# Designing a minibinder for a deazaflavin-dependent oxidoreductase

The target is a nitroreductase family deazaflavin-dependent oxidoreductase from Anaerolineae.

Target sequence: MTLTENKPSGFLRVLFRLPIFLYRMNLGFLLGGRFLMLTHTGRKSGLPRRTVVEVVSNDEAAGTYYVAAAWRERSDWYLNILKNPRVEVQVGNKSFEAEAGRTSREEAGRVLWEYAQKHPIAFRELTFIMLGERLPAARETCRRIAESVPVISLKPIQ

Starting binder: DKHKKKKKKKKEKIKEIIKFKIKIAIKFFALVIAIQLIIKEKKKRKKKGSKPIIKKLKKIRDKLVDFLVAVMRKLQFLKFKLEKADQ

Backbone model:
């Protein structure tokens, strides 16, 4: 899921920001475990910012969620967590504080492979954005994406 | 001139595609929400034999979310493409 900043249409802005209101009204269960809302610290303002992103993978044993910064430096949330990795996560009916960290290339590849197998339609569009063509799930494709797409772990604090 | 007219026509085409895909995204959002509300109601009633139906509904919802994610990614790509054309 990408950021909601847009200039050409107020409807596009509303569309990208609508999920934030769901989480703020405790209706995040409507989005299940497929999305989460990050509350992160603006790197210039110091103020809290909220962004909804797709969950790429969930390691239930560790309580760790993984998200992808497909747009890298074009995403304010990604730049913000690089400066201040302490975030709040809302997913479904849960809320917790987490430490954001960039995964190794190897871990990112493994996480992306799990994602590709579970969500091939979403994965093909990710490959188009990152590699310029829509590709099916393949380990080599995941390795290529992991080289350029930061995969961020959100590890619960405690 | 001819260059500026062609560039303006490309921008308008991108804007129309964005408007169309926004409508599609709203429909997927609405379907996901509707299915989730149906799942919640069936869980609340706790009727015997509803677990296979809930499982099927969750699979349908998950597939719809995949389509939604794909559309949202296309929208973000088009948004950036439009911003580049303004440079």
């Amino acid at each position: 899921m990408t950021l909601t900043e847009n200039k050409p249409s107020g409807f596009l802005r509303v569309l990208f920001r609508l999920p934030i209101f769901l989480y703020r009204m405790n209706l995040g269960f409507l989005l299940g475990g497929r999305f989460l809302m990050l509350t992160h610290t603006g790197r210039k303002s110091g103020l809290p910012r909220r962004t909804v992103v797709e969950v790429v993978s969930n390691d239930e044993a560790a309580g760790t969620y993984y998200v992808a910064a497909a747009w890298r430096e074009r995403s304010d949330w990604y730049l913000n967590i690089l400066k201040n990795p302490r975030v709040e996560v809302q997913v479904g009916n849960k809320s917790f504080e987490a430490e954001a960290g960039r995964t190794s290339r190897e871990e990112a590849g493994r996480v992306l492979w799990e994602y590709a197998q579970k969500h091939p339609i979403a994965f093909r569009e990710l490959t188009f954005i990152m590699l310029g063509e829509r590709l099916p799930a393949a380990r080599e494709t995941c390795r290529r994406i992991a080289e350029s797409v930061p995969v961020i772990s959100l590890k619960p604090i405690q | 001139d001819k260059h500026k007219k062609k560039k303006k026509k490309k921008k308008e085409k991108i804007k129309e595609i964005i408007k169309f895909k926004i409508k599609i995204a709203i429909k997927f959002f609405a379907l996901v929400i509707a299915i989730q509300l149906i799942i919640k109601e069936k869980k609340k009633r706790k009727k015997k034999g509803s677990k296979p139906i809930i499982k099927k509904l969750k699979k349908i919802r998950d597939k719809l979310v995949d389509f939604l994610v794909a559309v949202m990614r296309k929208l973000q790509f088009l948004k950036f493409k439009l911003e580049k054309a303004d440079q």

All structures and binding effects here are computed predictions, not measurements.

## Design 1: K15V and I33M

Q: Binder K15 grazes target P8, and I33 rests against target L30. What is the effect of K to V at position 15 and I to M at position 33?

A: Neutral, as predicted, so the starting design stays the parent. V15 meets P8, and M33 keeps L30 while reaching target L22. The extra greasy contact brings no evident benefit.

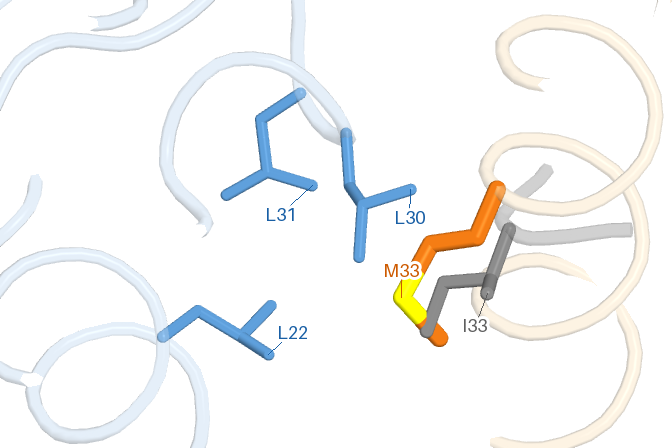
I to M at position 33 near target L22, L30 and L31, with the old side chain gray, the new one orange and target residues blue. Throughout, dashed lines are the polar contacts of just the one model drawn; only those that persist from model to model count as bonds in the text.

## Design 2: A70R, L75Q and F80M

Q: Binder A70 touches target E125, L75 touches target L12, and F80 lies against target W71 and R74. After A to R at position 70, L to Q at position 75 and F to M at position 80, how does binding compare with the parent's?

A: It is predicted to be far worse. R70 spreads onto target I121 and A122, Q75 moves to target F16, and M80 keeps its partners. The binder shifts, and its first helix loses contacts with target F11, L15 and F29. Crowding at 70 or polarity at 75 could be responsible.

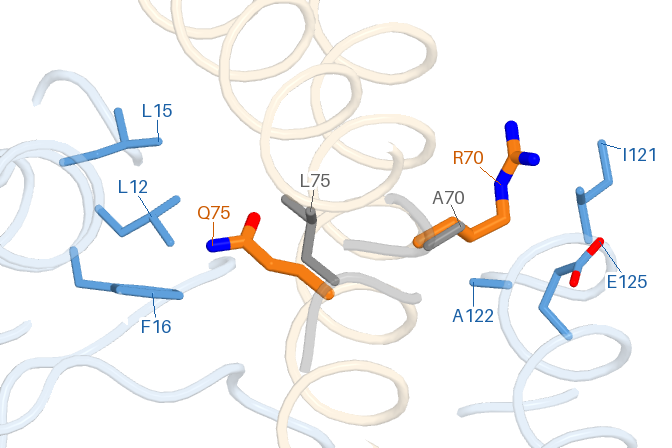
A to R at position 70 and L to Q at position 75, with target L12, F16, I121, A122 and E125.

## Design 3: F29L and F77Y

Q: Binder F29 sits against target P19, and F77 against target W71. Do F to L at position 29 and F to Y at position 77 gain affinity?

A: No, predicted affinity falls. Y77 keeps W71, but L29 leaves P19 and only brushes target L18 and L31. Aromatic rings stack well on proline, so losing that pairing is a plausible cause.

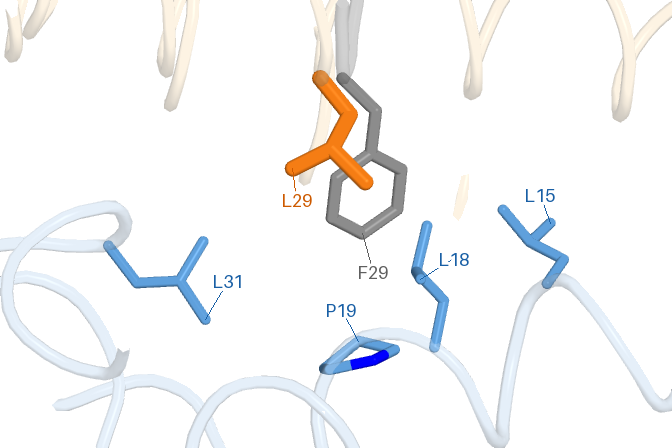
F to L at position 29, with target L15, L18, P19 and L31.

## Design 4: K40R and D62Q

Q: Binder K40 leans on target F29, while D62 forms a salt bridge and a backbone hydrogen bond with target R34. Consider K to R at position 40 and D to Q at position 62. Do they raise, lower or preserve binding?

A: They lower predicted binding sharply. Neither new side chain settles on the target. Neutral glutamine cannot form a salt bridge, which may matter, though the lost F29 contact could also contribute.

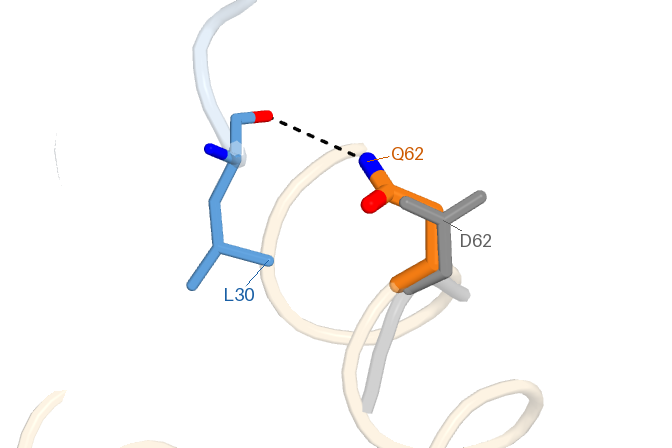
D to Q at position 62, with the old binder laid onto the new pose and target L30 drawn.

## Design 5: I22V, D66E and F77M

Q: Binder I22 touches target F11, L12 and L15, and F77 touches target W71. Binder D66 pairs with target R34, hydrogen-bonds to H119 and touches I121. Before I order I to V at position 22, D to E at position 66 and F to M at position 77, do they hurt binding?

A: Yes, modelled binding suffers badly. V22 loses L15, while M77 keeps W71. E66 retains its partners and adds a hydrogen bond to the target's A122 backbone, but binder D62 lets go of R34. The longer acid may disturb the arrangement around that arginine.

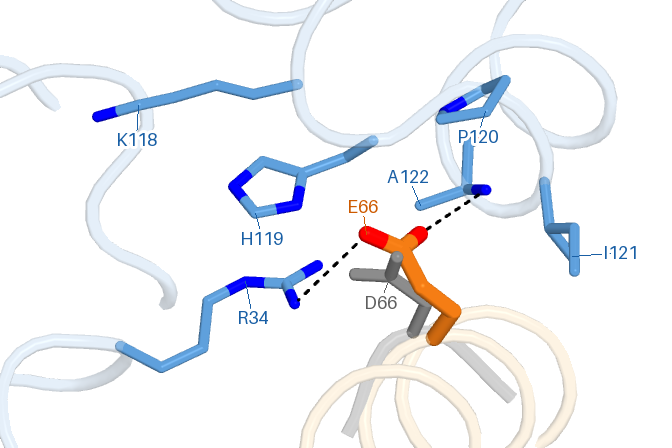
D to E at position 66, with target R34, H119, I121 and A122.

## Design 6: A25S, L75I and E83D

Q: Binder A25 touches target L15, L75 touches target L12, and E83 has no regular partner. May I ask whether A to S at position 25, L to I at position 75 and E to D at position 83 weaken the hold?

A: Yes, the predicted hold is reduced. S25 keeps L15, and D83 stays free. I75 only skims L15, and both it and binder K79 lose L12. Poorer coverage of this greasy patch, or a polar serine beside it, may explain the drop.

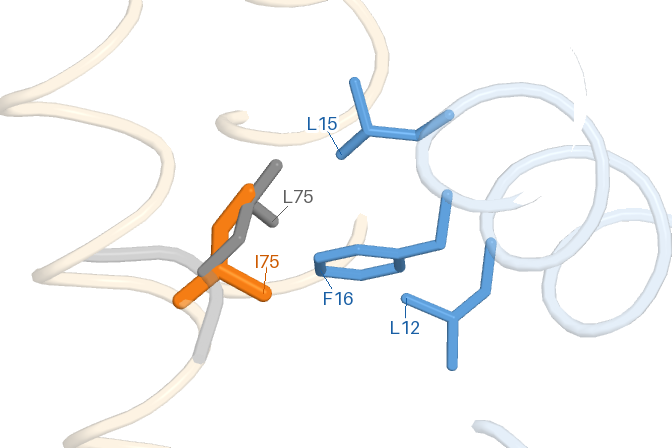
L to I at position 75, with target L12, L15 and F16.

## Design 7: K15T, I26Q and K79A

Q: Binder K15 and I26 lightly brush target P8 and L15, respectively, while K79 lies along target N6 and L12. What is the effect of K to T at position 15, I to Q at position 26 and K to A at position 79?

A: Negative, by prediction. T15 and Q26 fall out of contact, and A79 hardly reaches L12. Lysine's long carbon chain can serve as nonpolar packing, so shortening it may contribute.

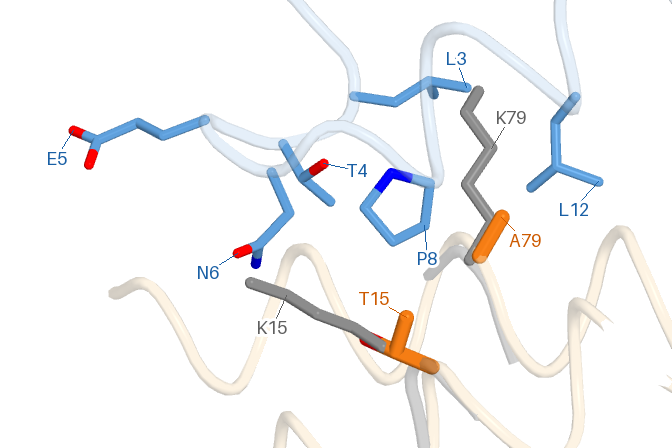
K to A at position 79 and K to T at position 15, with target N6, P8 and L12.

## Design 8: Q36N, K74R and A85V

Q: Binder Q36 hydrogen-bonds to the target's F29 backbone and touches L30. Binder K74 touches target E125 near positively charged R134, and A85 has no regular partner. After Q to N at position 36, K to R at position 74 and A to V at position 85, how does binding compare?

A: It is predicted to be better, and this design becomes the parent, with all three replacements. N36 bonds to the L30 backbone instead, R74 keeps the same neighbors, and V85 stays free. The shorter amide may fit this stretch of backbone better, but its contribution is not isolated.

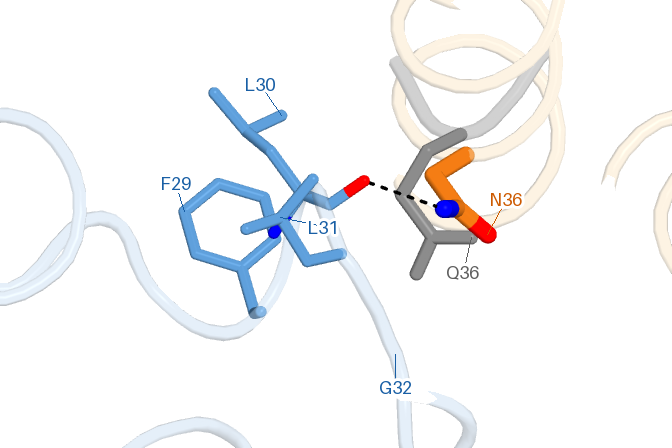
Q to N at position 36, with target F29, L30, L31 and G32.

## Design 9: K15V and R74Y

Q: In the new parent, binder K15 touches target P8, and R74 sits by target E125 and R134. Do K to V at position 15 and R to Y at position 74 gain affinity?

A: No, predicted affinity is about unchanged, and the parent stays. V15 keeps P8. Y74 keeps E125, adds target F128 and removes the like-charge pairing with R134. Perhaps that relief is offset by losing attraction to E125.

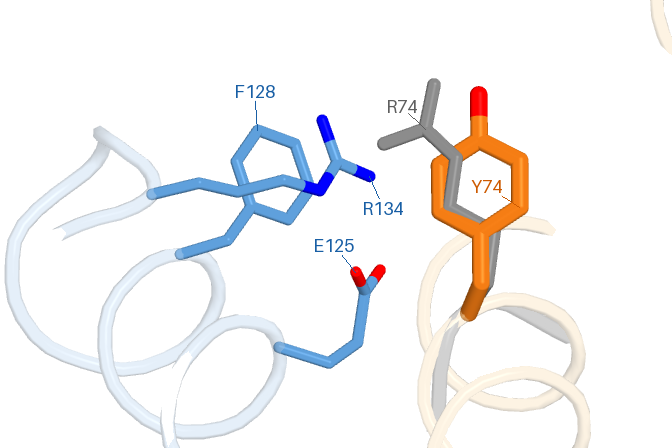
R to Y at position 74, with target E125, F128 and R134.

## Design 10: V32F and V69W

Q: Binder V32 grazes target L30, while V69 nestles among target F35, E54 and A122. Do V to F at position 32 and V to W at position 69 raise, lower or preserve binding?

A: They lower it greatly in the model. F32 meets target L30 and L31, and W69 hydrogen-bonds to E54 but loses A122. Binder R73 also loses contact with target E125 and L126. Tryptophan may be too bulky here, although F32 cannot be ruled out.

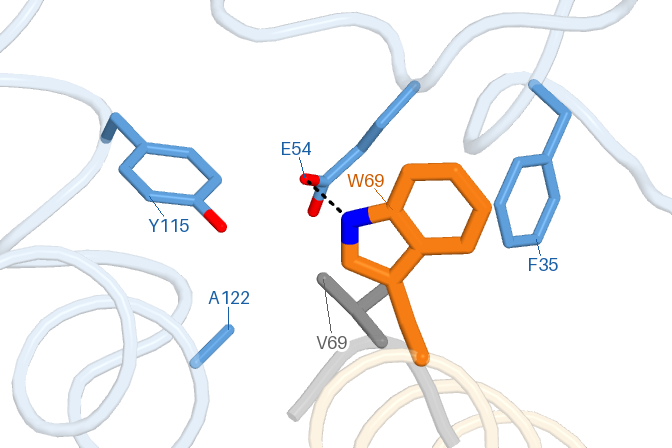
V to W at position 69, with target F35, E54, Y115 and A122.

## Design 11: L75F and Q76Y

Q: Binder L75 touches target L12, and Q76 touches target F16 and W71. Before I order L to F at position 75 and Q to Y at position 76, do they hurt binding?

A: Yes, predicted binding suffers. F75 moves to F16, and binder K79 also loses L12. Y76 keeps W71 and hydrogen-bonds to the backbone of target T2 and T4. Bonds to a potentially floppy chain end may be poor compensation for the rearranged packing.

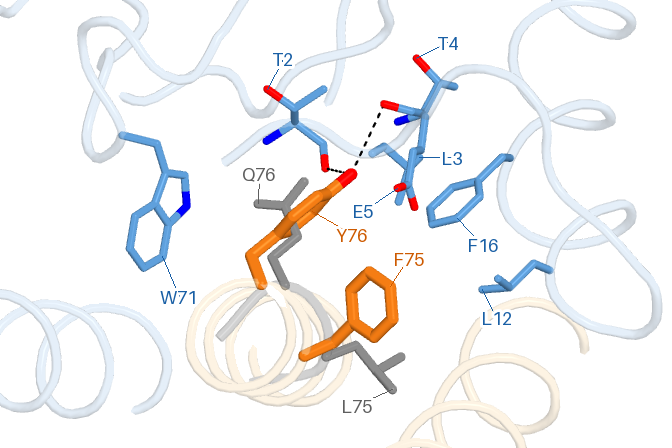
Q to Y at position 76 and L to F at position 75, with target T2, T4, L12, F16 and W71.

## Design 12: F67M, R73A and L75F

Q: Binder F67 touches target I121, and L75 touches target L12. Binder R73 forms a salt bridge with target E54, hydrogen-bonds to Y115 and the A122 backbone, and touches E125, L126 and I129. Might F to M at position 67, R to A at position 73 and L to F at position 75 loosen the hold?

A: Yes, the computed hold is weaker. F75 touches both L12 and target F16, while A73 keeps only E125 and I129. M67 and binder D66 both lose I121. Uncovering I121 or leaving a gap at 73 could explain the decline.

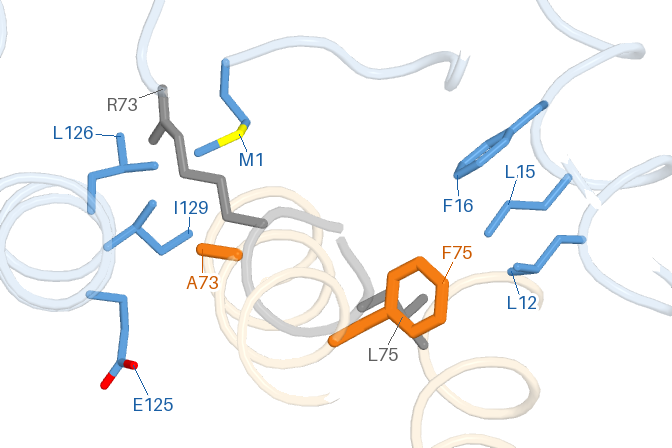
R to A at position 73 and L to F at position 75, with target L12, F16, E125, L126 and I129.

## Design 13: K19Y, L37F and R73I

Q: Binder K19 touches target P8, L37 touches target L30, and R73 bonds to target E54, Y115 and A122. What is the effect of K to Y at position 19, L to F at position 37 and R to I at position 73?

A: Neutral in the prediction, so the parent stays. Y19 moves to target F11, F37 keeps L30, and I73 touches only target E125. Binder D66 trades its hydrogen bond with target H119 for bonds to the I121 and A122 backbone, possibly compensating for the arginine's lost network.

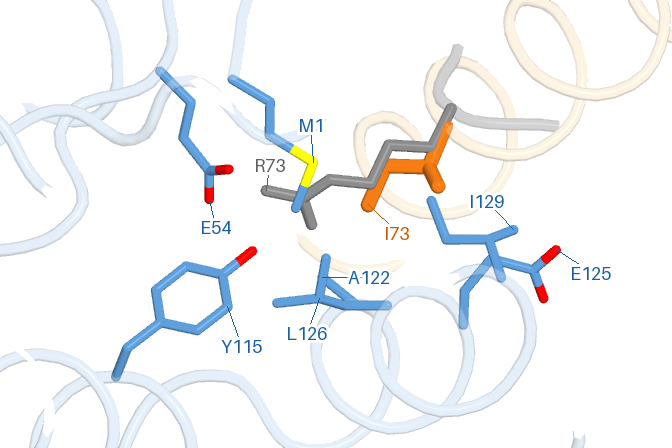
R to I at position 73, with target E54, Y115, A122 and E125.

## Design 14: I26L and F77Y

Q: Binder I26 skims target L15, and F77 now touches target W71 and F128. After I to L at position 26 and F to Y at position 77, how does binding compare?

A: It is predicted to be comparable, and neither replacement is kept. L26 sits more fully against L15, while Y77 keeps W71 but loses F128. Tyrosine seems tolerable here, which points toward position 29 as the problem in design 3, though the parent differs.

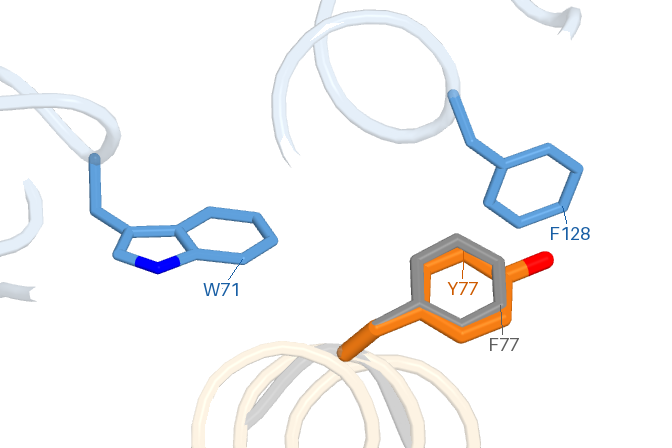
F to Y at position 77, with target W71 and F128.

## Design 15: V65S and R73I

Q: Binder V65 rests against target R34 and F35, and R73 bonds to target E54, Y115 and A122. Do V to S at position 65 and R to I at position 73 gain affinity?

A: Yes, predicted affinity improves, and this design becomes the parent. S65 only brushes R34, and I73 touches just target E125. Binder D66 again gains hydrogen bonds to the target's I121 and A122 backbone. Smaller side chains may let the helix seat better, but design 13 had those bonds too, so the contacts do not fully explain the gain.

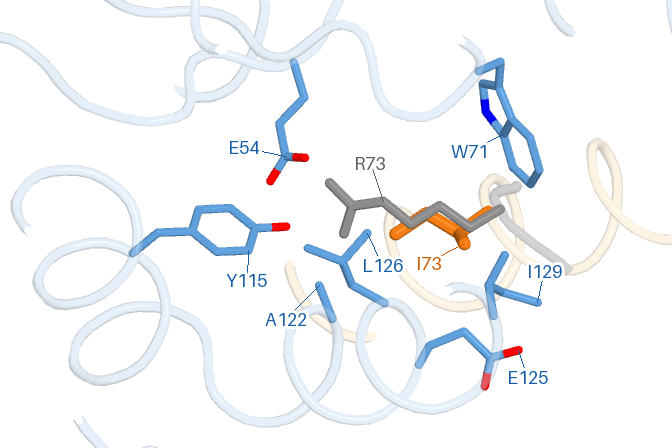
R to I at position 73, with target E54, Y115, A122, E125, L126 and I129.

## Design 16: L75I and Q76H

Q: Binder L75 touches target L12, and Q76 touches target F16 and W71. Do L to I at position 75 and Q to H at position 76 raise, lower or preserve binding?

A: They roughly preserve predicted binding, and the parent stays. I75 leaves the target, and H76 keeps only W71. The contacts do not explain this tolerance, but the touch between position 75 and L12 appears dispensable in this parent.

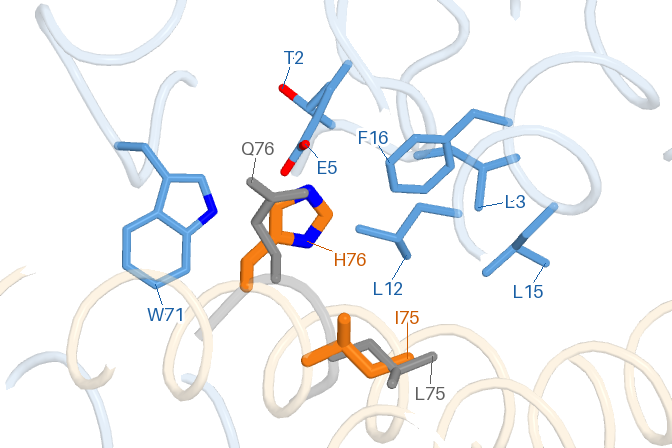
Q to H at position 76 and L to I at position 75, with target L12, F16 and W71.

## The best design

Design 15 is the best overall, with a confidently modelled interface and far better predicted binding than the start. It carries Q to N at position 36, V to S at position 65, R to I at position 73, K to R at position 74 and A to V at position 85.

Final binder: DKHKKKKKKKKEKIKEIIKFKIKIAIKFFALVIAINLIIKEKKKRKKKGSKPIIKKLKKIRDKLSDFLVAVMIRLQFLKFKLEKVDQ

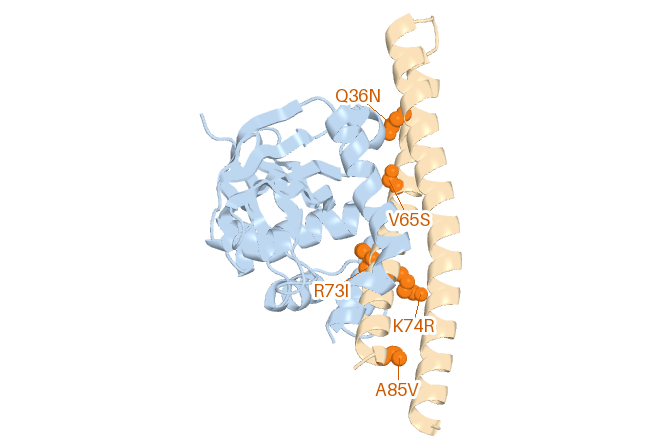
The final complex, with the target pale blue, the binder pale orange and side chains that differ from the start as orange spheres.

## What this target wants

The predictions favor a largely nonpolar interface with a few well-placed polar groups, though grouped replacements leave individual contributions uncertain. On the binder's first helix, I22, A25, F29, I33 and L37 cover the target's greasy surface from F11 to L31. The favored side chains include an aromatic ring at 29, facing target P19, and a short amide at 36, bonding to the L30 backbone.

On the second helix, the predictions favor aspartate at 66, which pairs with target R34 and bonds to the I121 and A122 backbone. Around it, they favor serine at 65 together with isoleucine at 73, phenylalanine at 67, and compact residues at 69 and 70. Binder R74 pairs with target E125, while M72, L75, Q76, K79 and F80 cover target L12, F16 and W71. Aspartate at 62 is the cautious choice: both designs that lost its salt bridge fared far worse, although it is not among the final model's contacts.

The predictions argue against bulk at 69 or 70, a longer acid at 66, phenylalanine at 75, and trimming the side chains at 22, 29 or 79. Extra contacts alone are a poor guide: several designs add hydrogen bonds and lose predicted affinity, while the best gives up the whole polar network of binder R73.